Engineer: A phenylalanine on a helix marks this site, alongside nearby strands and proline-bearing loops. The target is a YybH family protein from Williamsia, possibly one domain of it, and the binder is a nanobody, numbered sequentially along its chain.

Target: MTVTDHTAAVLDVHELHHRWEAAFNAGDIDAMMAMYTDDAVIVPGPGAPEVRGTDAIRQALVDFVALGGTIHGTDRFWLVAGDLALGSGAHQMTGAHAPDGTPIDLHGITCEIAVRGDDGAWRFLIDHPFGGSDQG

Starting nanobody: QVQLVESGGGLVQAGGSLRLSCAASGFTGPIFVMAWYRQAPGKEREWVAAIIALNGETKYADSVKGRFTISRDNAKNTVYLQMNSLKPEDTAVYYCYVFSSREYWGQGTQVTVSA

The predicted pose of the binder on its target:
Amino acid sequence: MTVTDHTAAVLDVHELHHRWEAAFNAGDIDAMMAMYTDDAVIVPGPGAPEVRGTDAIRQALVDFVALGGTIHGTDRFWLVAGDLALGSGAHQMTGAHAPDGTPIDLHGITCEIAVRGDDGAWRFLIDHPFGGSDQG
Amino acid sequence: QVQLVESGGGLVQAGGSLRLSCAASGFTGPIFVMAWYRQAPGKEREWVAAIIALNGETKYADSVKGRFTISRDNAKNTVYLQMNSLKPEDTAVYYCYVFSSREYWGQGTQVTVSA
């Protein structure tokens, strides 16, 4: 069995959503964490409190992966200015369920800020997967 | 520590209304599902309504569609069940359910609908 290294640097910001999606769908928490800056902020869902710090972000990603769903998405845009990028994507998660069997099928429009580090790698600084979505 | 506190139950005449509340606190991560279940004496616990917290989609059991409305105050992590046109067969203990990192259940609140 070949282990795919999902932690490879993302040198083109236009690949950031795809790489994150691949890591999520593989359940590779370490690969996902490598795509966030140390001071990143995420909002893991509508009305959810913001989450800061590596341990808390890791736990949120673990919980999200544990739903058992698959994420598919397309970029809406990336607007790059120097070492900053404003991004948005349309995504859906299918096949996720609560333990009681309630289906958790989601779709949304993201709003993200990514930054290019000294190593040339782009990482999320702000990740709001529903920042462009309605509240239902 | 996680707490679920239900309120709003009581005795009401058939055709009346009640509003249940469940205040969820102590969560440090996302809440994925908030729901109401009910259990009548001698019956199995049954699902009533759910809201998918990430996108706000609501779902209802057929027996309550058009009469009950589930809603959420995202700022307070509070879920509500507005129950209108109540019938004696709605008499039950109503339980709050939250799924986050695991399942959480409230203690229940009694709803009694008199003929």

Analyst: Every structure and outcome here is a prediction, with no binding measurements behind it. Swaps are always in the binder, and the residues they touch belong to the target.

Engineer: The first candidate has lysine in place of Leu54 in CDR2 and glycine in place of Ser101 in CDR3. Leu54 rests against Gly45, Pro46, Phe64, Leu106 and Phe130, while Ser101 grazes Asp63. What happens?

Analyst: Predicted affinity falls sharply, and no reliable pose emerges. Burying a charge in that nonpolar patch is probably costly, though the swaps cannot be separated.

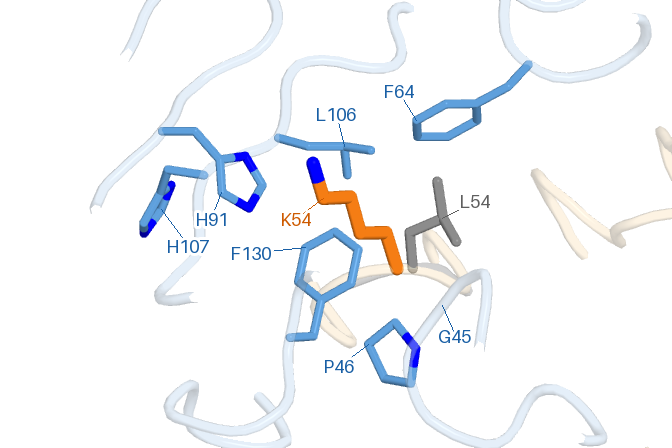
Lysine in place of Leu54, overlaid on the earlier pose near Phe64, Leu106 and Phe130, with the old side chain gray, the new orange and target residues blue. Dashes in these pictures mark polar contacts in a single prediction; the text counts only contacts that most of the models share.

Engineer: What about proline in place of Ala53, a CDR2 residue that just brushes Pro46?

Analyst: This candidate is predicted to bind more tightly and becomes the running best. Pro53 makes no lasting contact, and binder Leu54 leaves Pro46, so contacts don't explain it. Proline may stiffen the loop in a useful shape.

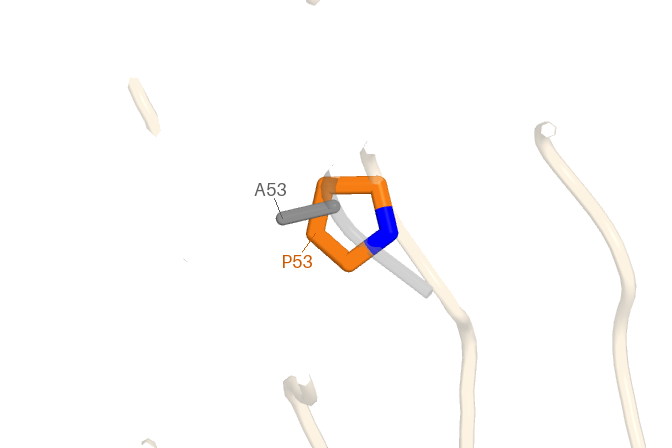
Proline in place of Ala53, with no target residue near enough to draw.

Engineer: With Pro53 kept, how about arginine in place of Pro30? That CDR1 proline lies against Pro44 and Phe64.

Analyst: The swap is computed to be strongly unfavorable, leaving no trustworthy pose. A long, charged chain may fit poorly where a compact ring meets nonpolar surface.

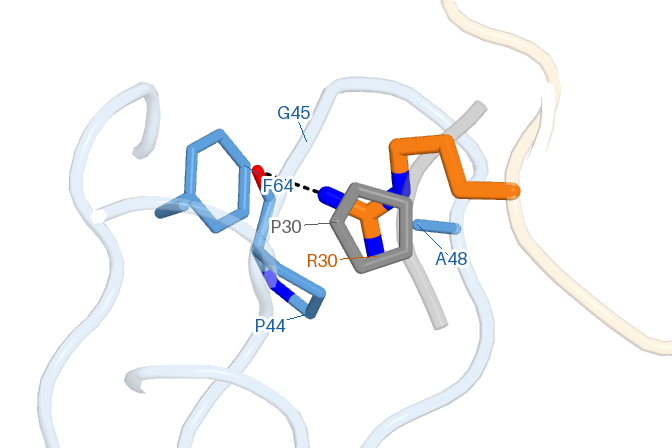
Arginine in place of Pro30, near the target's Pro44 and Phe64.

Engineer: And alanine in place of Ser101, at the fringe of Asp63?

Analyst: Predicted affinity holds steady, so serine stays. Alanine settles against Asp63, but a methyl group presumably offers a carboxylate little.

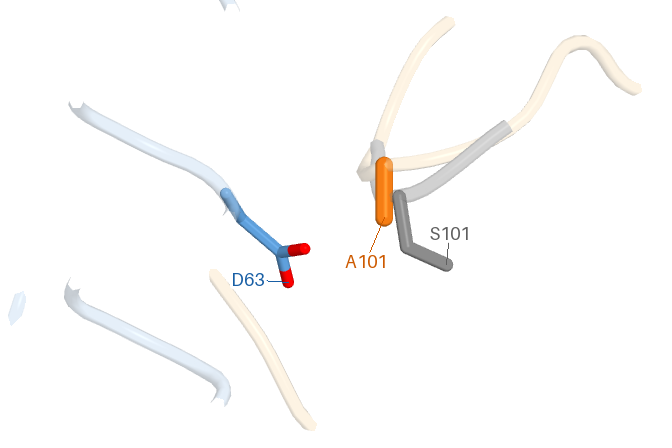
Alanine in place of Ser101, beside the target's Asp63.

Engineer: Suppose that alanine comes with glutamine in place of Leu54, which now touches Phe64, Leu106 and Phe130?

Analyst: Predicted affinity decreases. The pose shifts, and Gln54 meets Pro46 and Leu106 and hydrogen-bonds to the His107 backbone, abandoning both phenylalanines. Since the alanine alone is neutral, losing leucine's nonpolar fit is the likely cause.

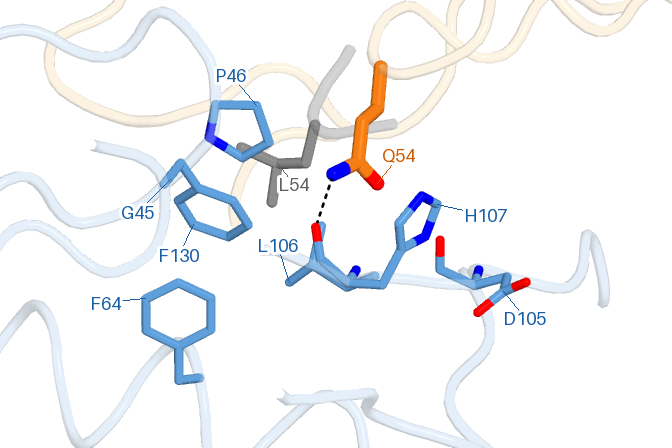
Glutamine in place of Leu54, among the target's Pro46, Phe64, Leu106, His107 and Phe130.

Engineer: Threonine 28 in CDR1 has no stable contact. What does phenylalanine in place of Thr28 do?

Analyst: Predicted affinity is essentially unchanged, and the swap is dropped. The ring finds no partner either.

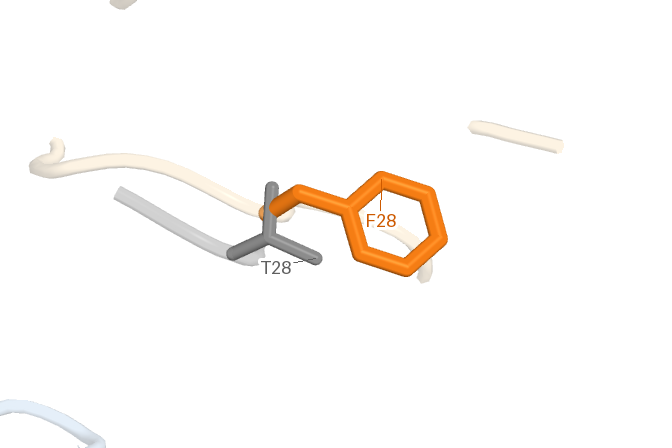
Phenylalanine in place of Thr28, with no target residue within drawing range.

Engineer: Take tyrosine in place of Val33 in CDR1, with glutamine in place of Asn55 in CDR2. Valine touches Thr102 and Ile104, and asparagine hydrogen-bonds to the Asp105 backbone.

Analyst: Predicted affinity rises, and both swaps enter the running best. Tyr33 contacts Ala98 and hydrogen-bonds to Asp100 and Thr102, while binder Tyr97 loses Asp100. The longer Gln55 lies along Leu106 and hydrogen-bonds to the backbone and side chain of His107. Either swap could be responsible.

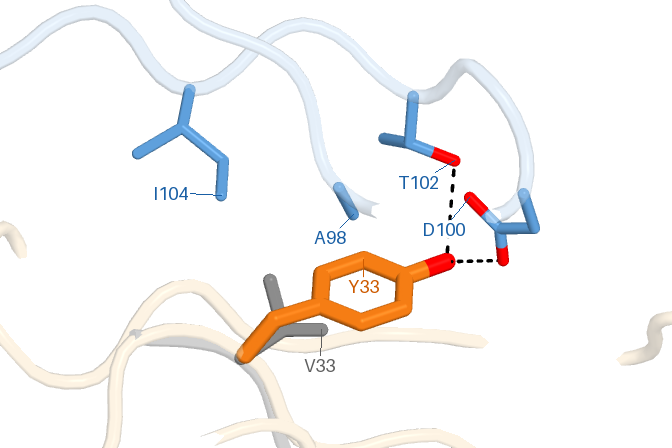
Tyrosine in place of Val33, near the target's Ala98, Asp100, Thr102 and Ile104.

Engineer: How does leucine fare in place of Ile52, which sits against Ile104 from CDR2?

Analyst: That candidate is predicted to bind more weakly. Leucine only skims Pro103 and Ile104, suggesting that isoleucine's branching near the backbone puts its bulk where it is needed.

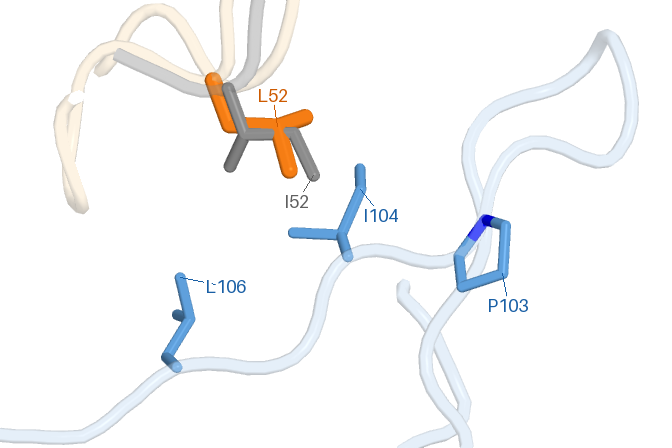
Leucine in place of Ile52, near the target's Pro103 and Ile104.

Engineer: In CDR3, Phe99 covers Leu67, Ala98, Pro99 and Ile104. What about leucine in place of Phe99?

Analyst: The swap is computed to be neutral, so phenylalanine remains. Leucine keeps Ala98 and Pro99 but gives up the others, which suggests the ring's full reach is dispensable.

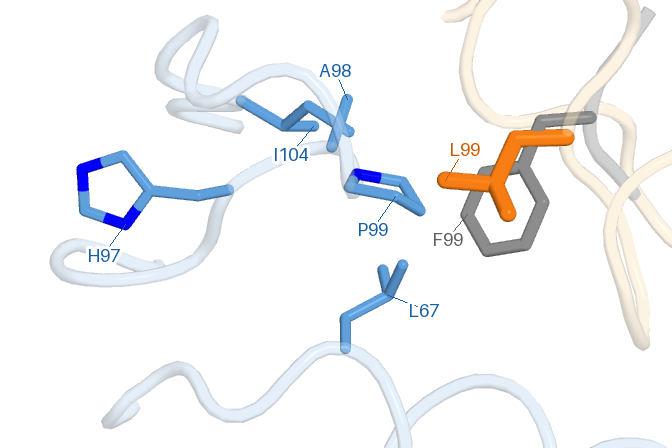
Leucine in place of Phe99, near the target's Leu67, Ala98, Pro99 and Ile104.

Engineer: And leucine in place of Phe32, the CDR1 ring against Asp63, Phe64 and Leu67?

Analyst: Here predicted affinity falls. Only the Leu67 contact survives, and binder Leu54 also loses Phe64. The broad ring probably holds this nonpolar cluster together.

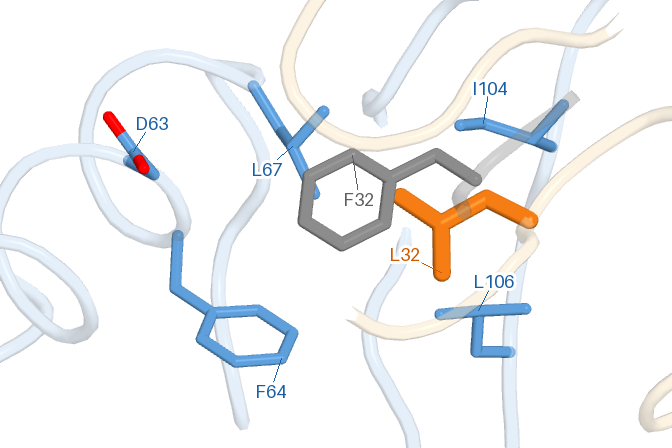
Leucine in place of Phe32, near the target's Asp63, Phe64 and Leu67.

Engineer: What about leucine in place of Tyr33, which touches Ala98 and hydrogen-bonds to Asp100 and Thr102?

Analyst: Predicted affinity stays level, and tyrosine is retained. Leucine touches only Thr102, while binder Tyr97 regains Asp100. Those hydrogen bonds seem to add little overall.

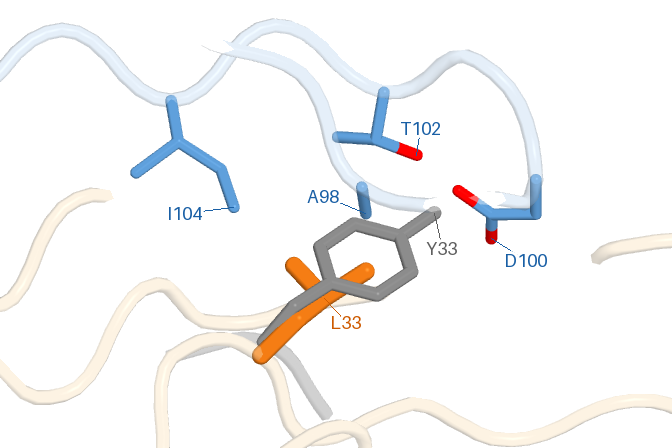
Leucine in place of Tyr33, near the target's Asp100 and Thr102.

Engineer: Consider glycine in place of Leu54, the residue against Phe64, Leu106 and Phe130.

Analyst: Predicted affinity decreases steeply. Glycine has only glancing contacts with Pro46, Gly47 and the target's tail, and binder Lys59 loses Thr102. Removing the side chain likely leaves the patch unfilled and loosens the loop.

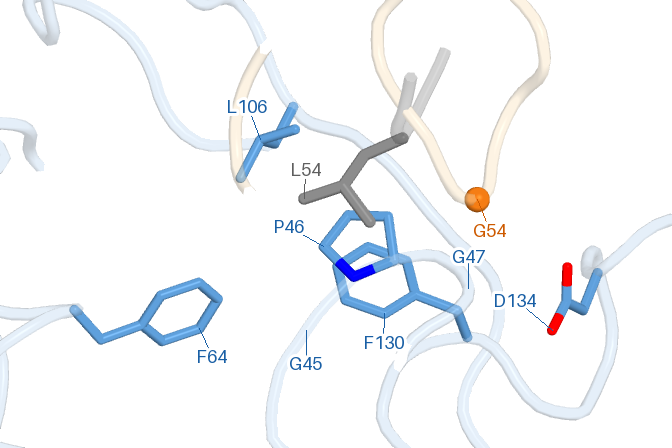
Glycine in place of Leu54, near the target's Pro46, Phe64, Leu106 and Phe130.

Engineer: What if valine returns in place of Tyr33, with its contacts to Ala98, Asp100 and Thr102?

Analyst: Predicted affinity is about the same, and the running best keeps tyrosine. Valine again meets Thr102 and Ile104, and binder Tyr97 recovers Asp100. This points to Gln55 as the main source of the earlier paired gain.

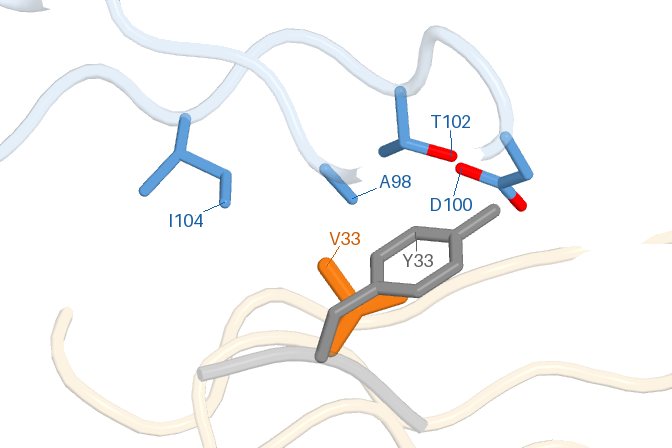
Valine in place of Tyr33, near the target's Thr102 and Ile104.

Engineer: Now pair leucine in place of Phe32 with methionine in place of Gln55. The ring contacts Asp63, Phe64 and Leu67, while glutamine touches Leu106 and hydrogen-bonds to His107.

Analyst: The pair is computed to be unfavorable. Leu32 holds only Leu67, and Met55 touches Leu106 and His107 without hydrogen bonds. Leu32 already lowers predicted affinity alone, so methionine's share is unclear.

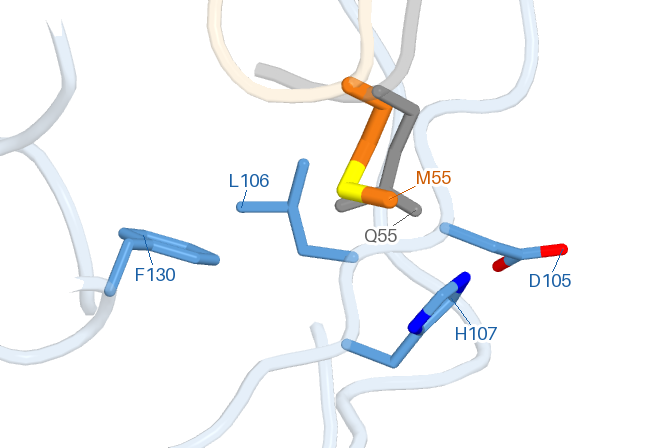
Methionine in place of Gln55, near the target's Leu106 and His107.

Engineer: How about arginine in place of Ser101, which hardly reaches Asp63?

Analyst: Predicted affinity increases, making this the running best. Arg101 lies against Gln59 and forms a salt bridge with Asp63, which binder Pro30 now touches too. Length and positive charge probably supply what serine and alanine lack.

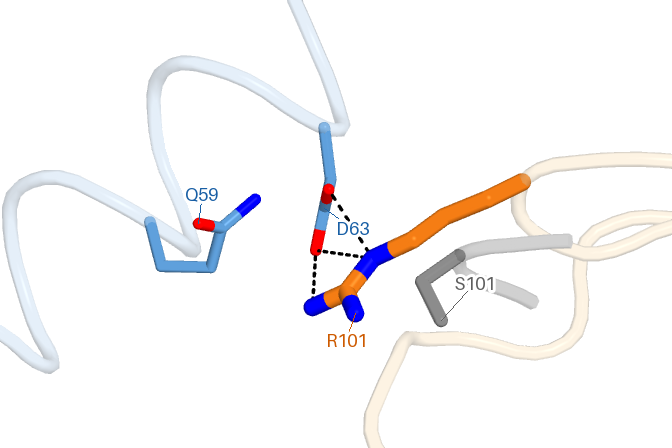
Arginine in place of Ser101, beside the target's Gln59 and Asp63.

Engineer: And methionine in place of Phe99, over Leu67, Ala98, Pro99 and Ile104?

Analyst: This one is predicted to bind more weakly. Methionine keeps Ala98 and Pro99, and binder Pro30 picks up Phe64. Leucine holds the same partners without penalty, so contacts don't explain the difference, though methionine's flexibility might.

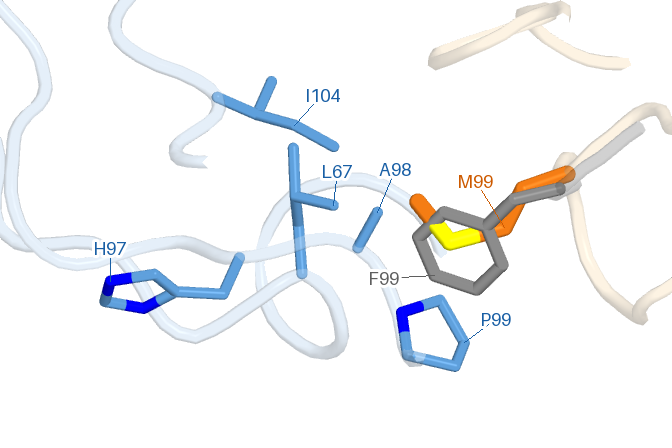
Methionine in place of Phe99, near the target's Leu67, Ala98, Pro99 and Ile104.

Engineer: Which design comes out best overall?

Analyst: The one carrying Tyr33, Pro53, Gln55 and Arg101. It is predicted to bind far more tightly than the start, with a confidently modelled interface.

Its sequence: QVQLVESGGGLVQAGGSLRLSCAASGFTGPIFYMAWYRQAPGKEREWVAAIIPLQGETKYADSVKGRFTISRDNAKNTVYLQMNSLKPEDTAVYYCYVFSRREYWGQGTQVTVSA

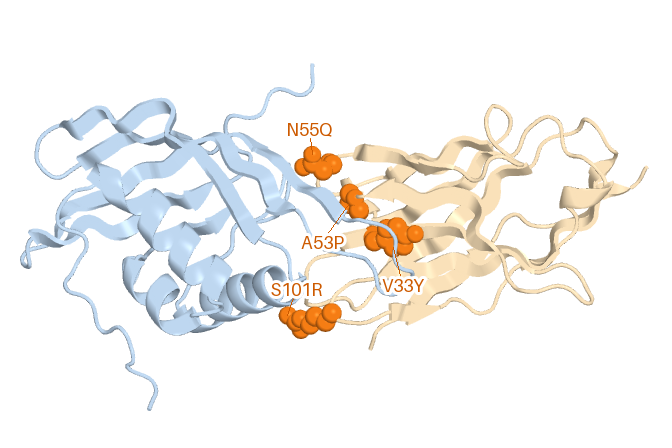
The final complex, with the target pale blue, the binder pale orange and side chains that differ from the start as orange spheres.

Engineer: So what does this target want from a binder?

Analyst: The predictions favor a nonpolar center, with binder Phe32 and Leu54 against the target's Phe64, Leu67 and Leu106, and binder Ile52 against Ile104. Around it, they favor glutamine at 55 to reach the target's His107, arginine at 101 to pair with its Asp63, and proline at 30 and 53. Binder position 33 accepts tyrosine, valine or leucine, and 99 accepts phenylalanine or leucine. They argue against polar residues or glycine at 54, arginine at 30, leucine at 32 or 52, and methionine at 99.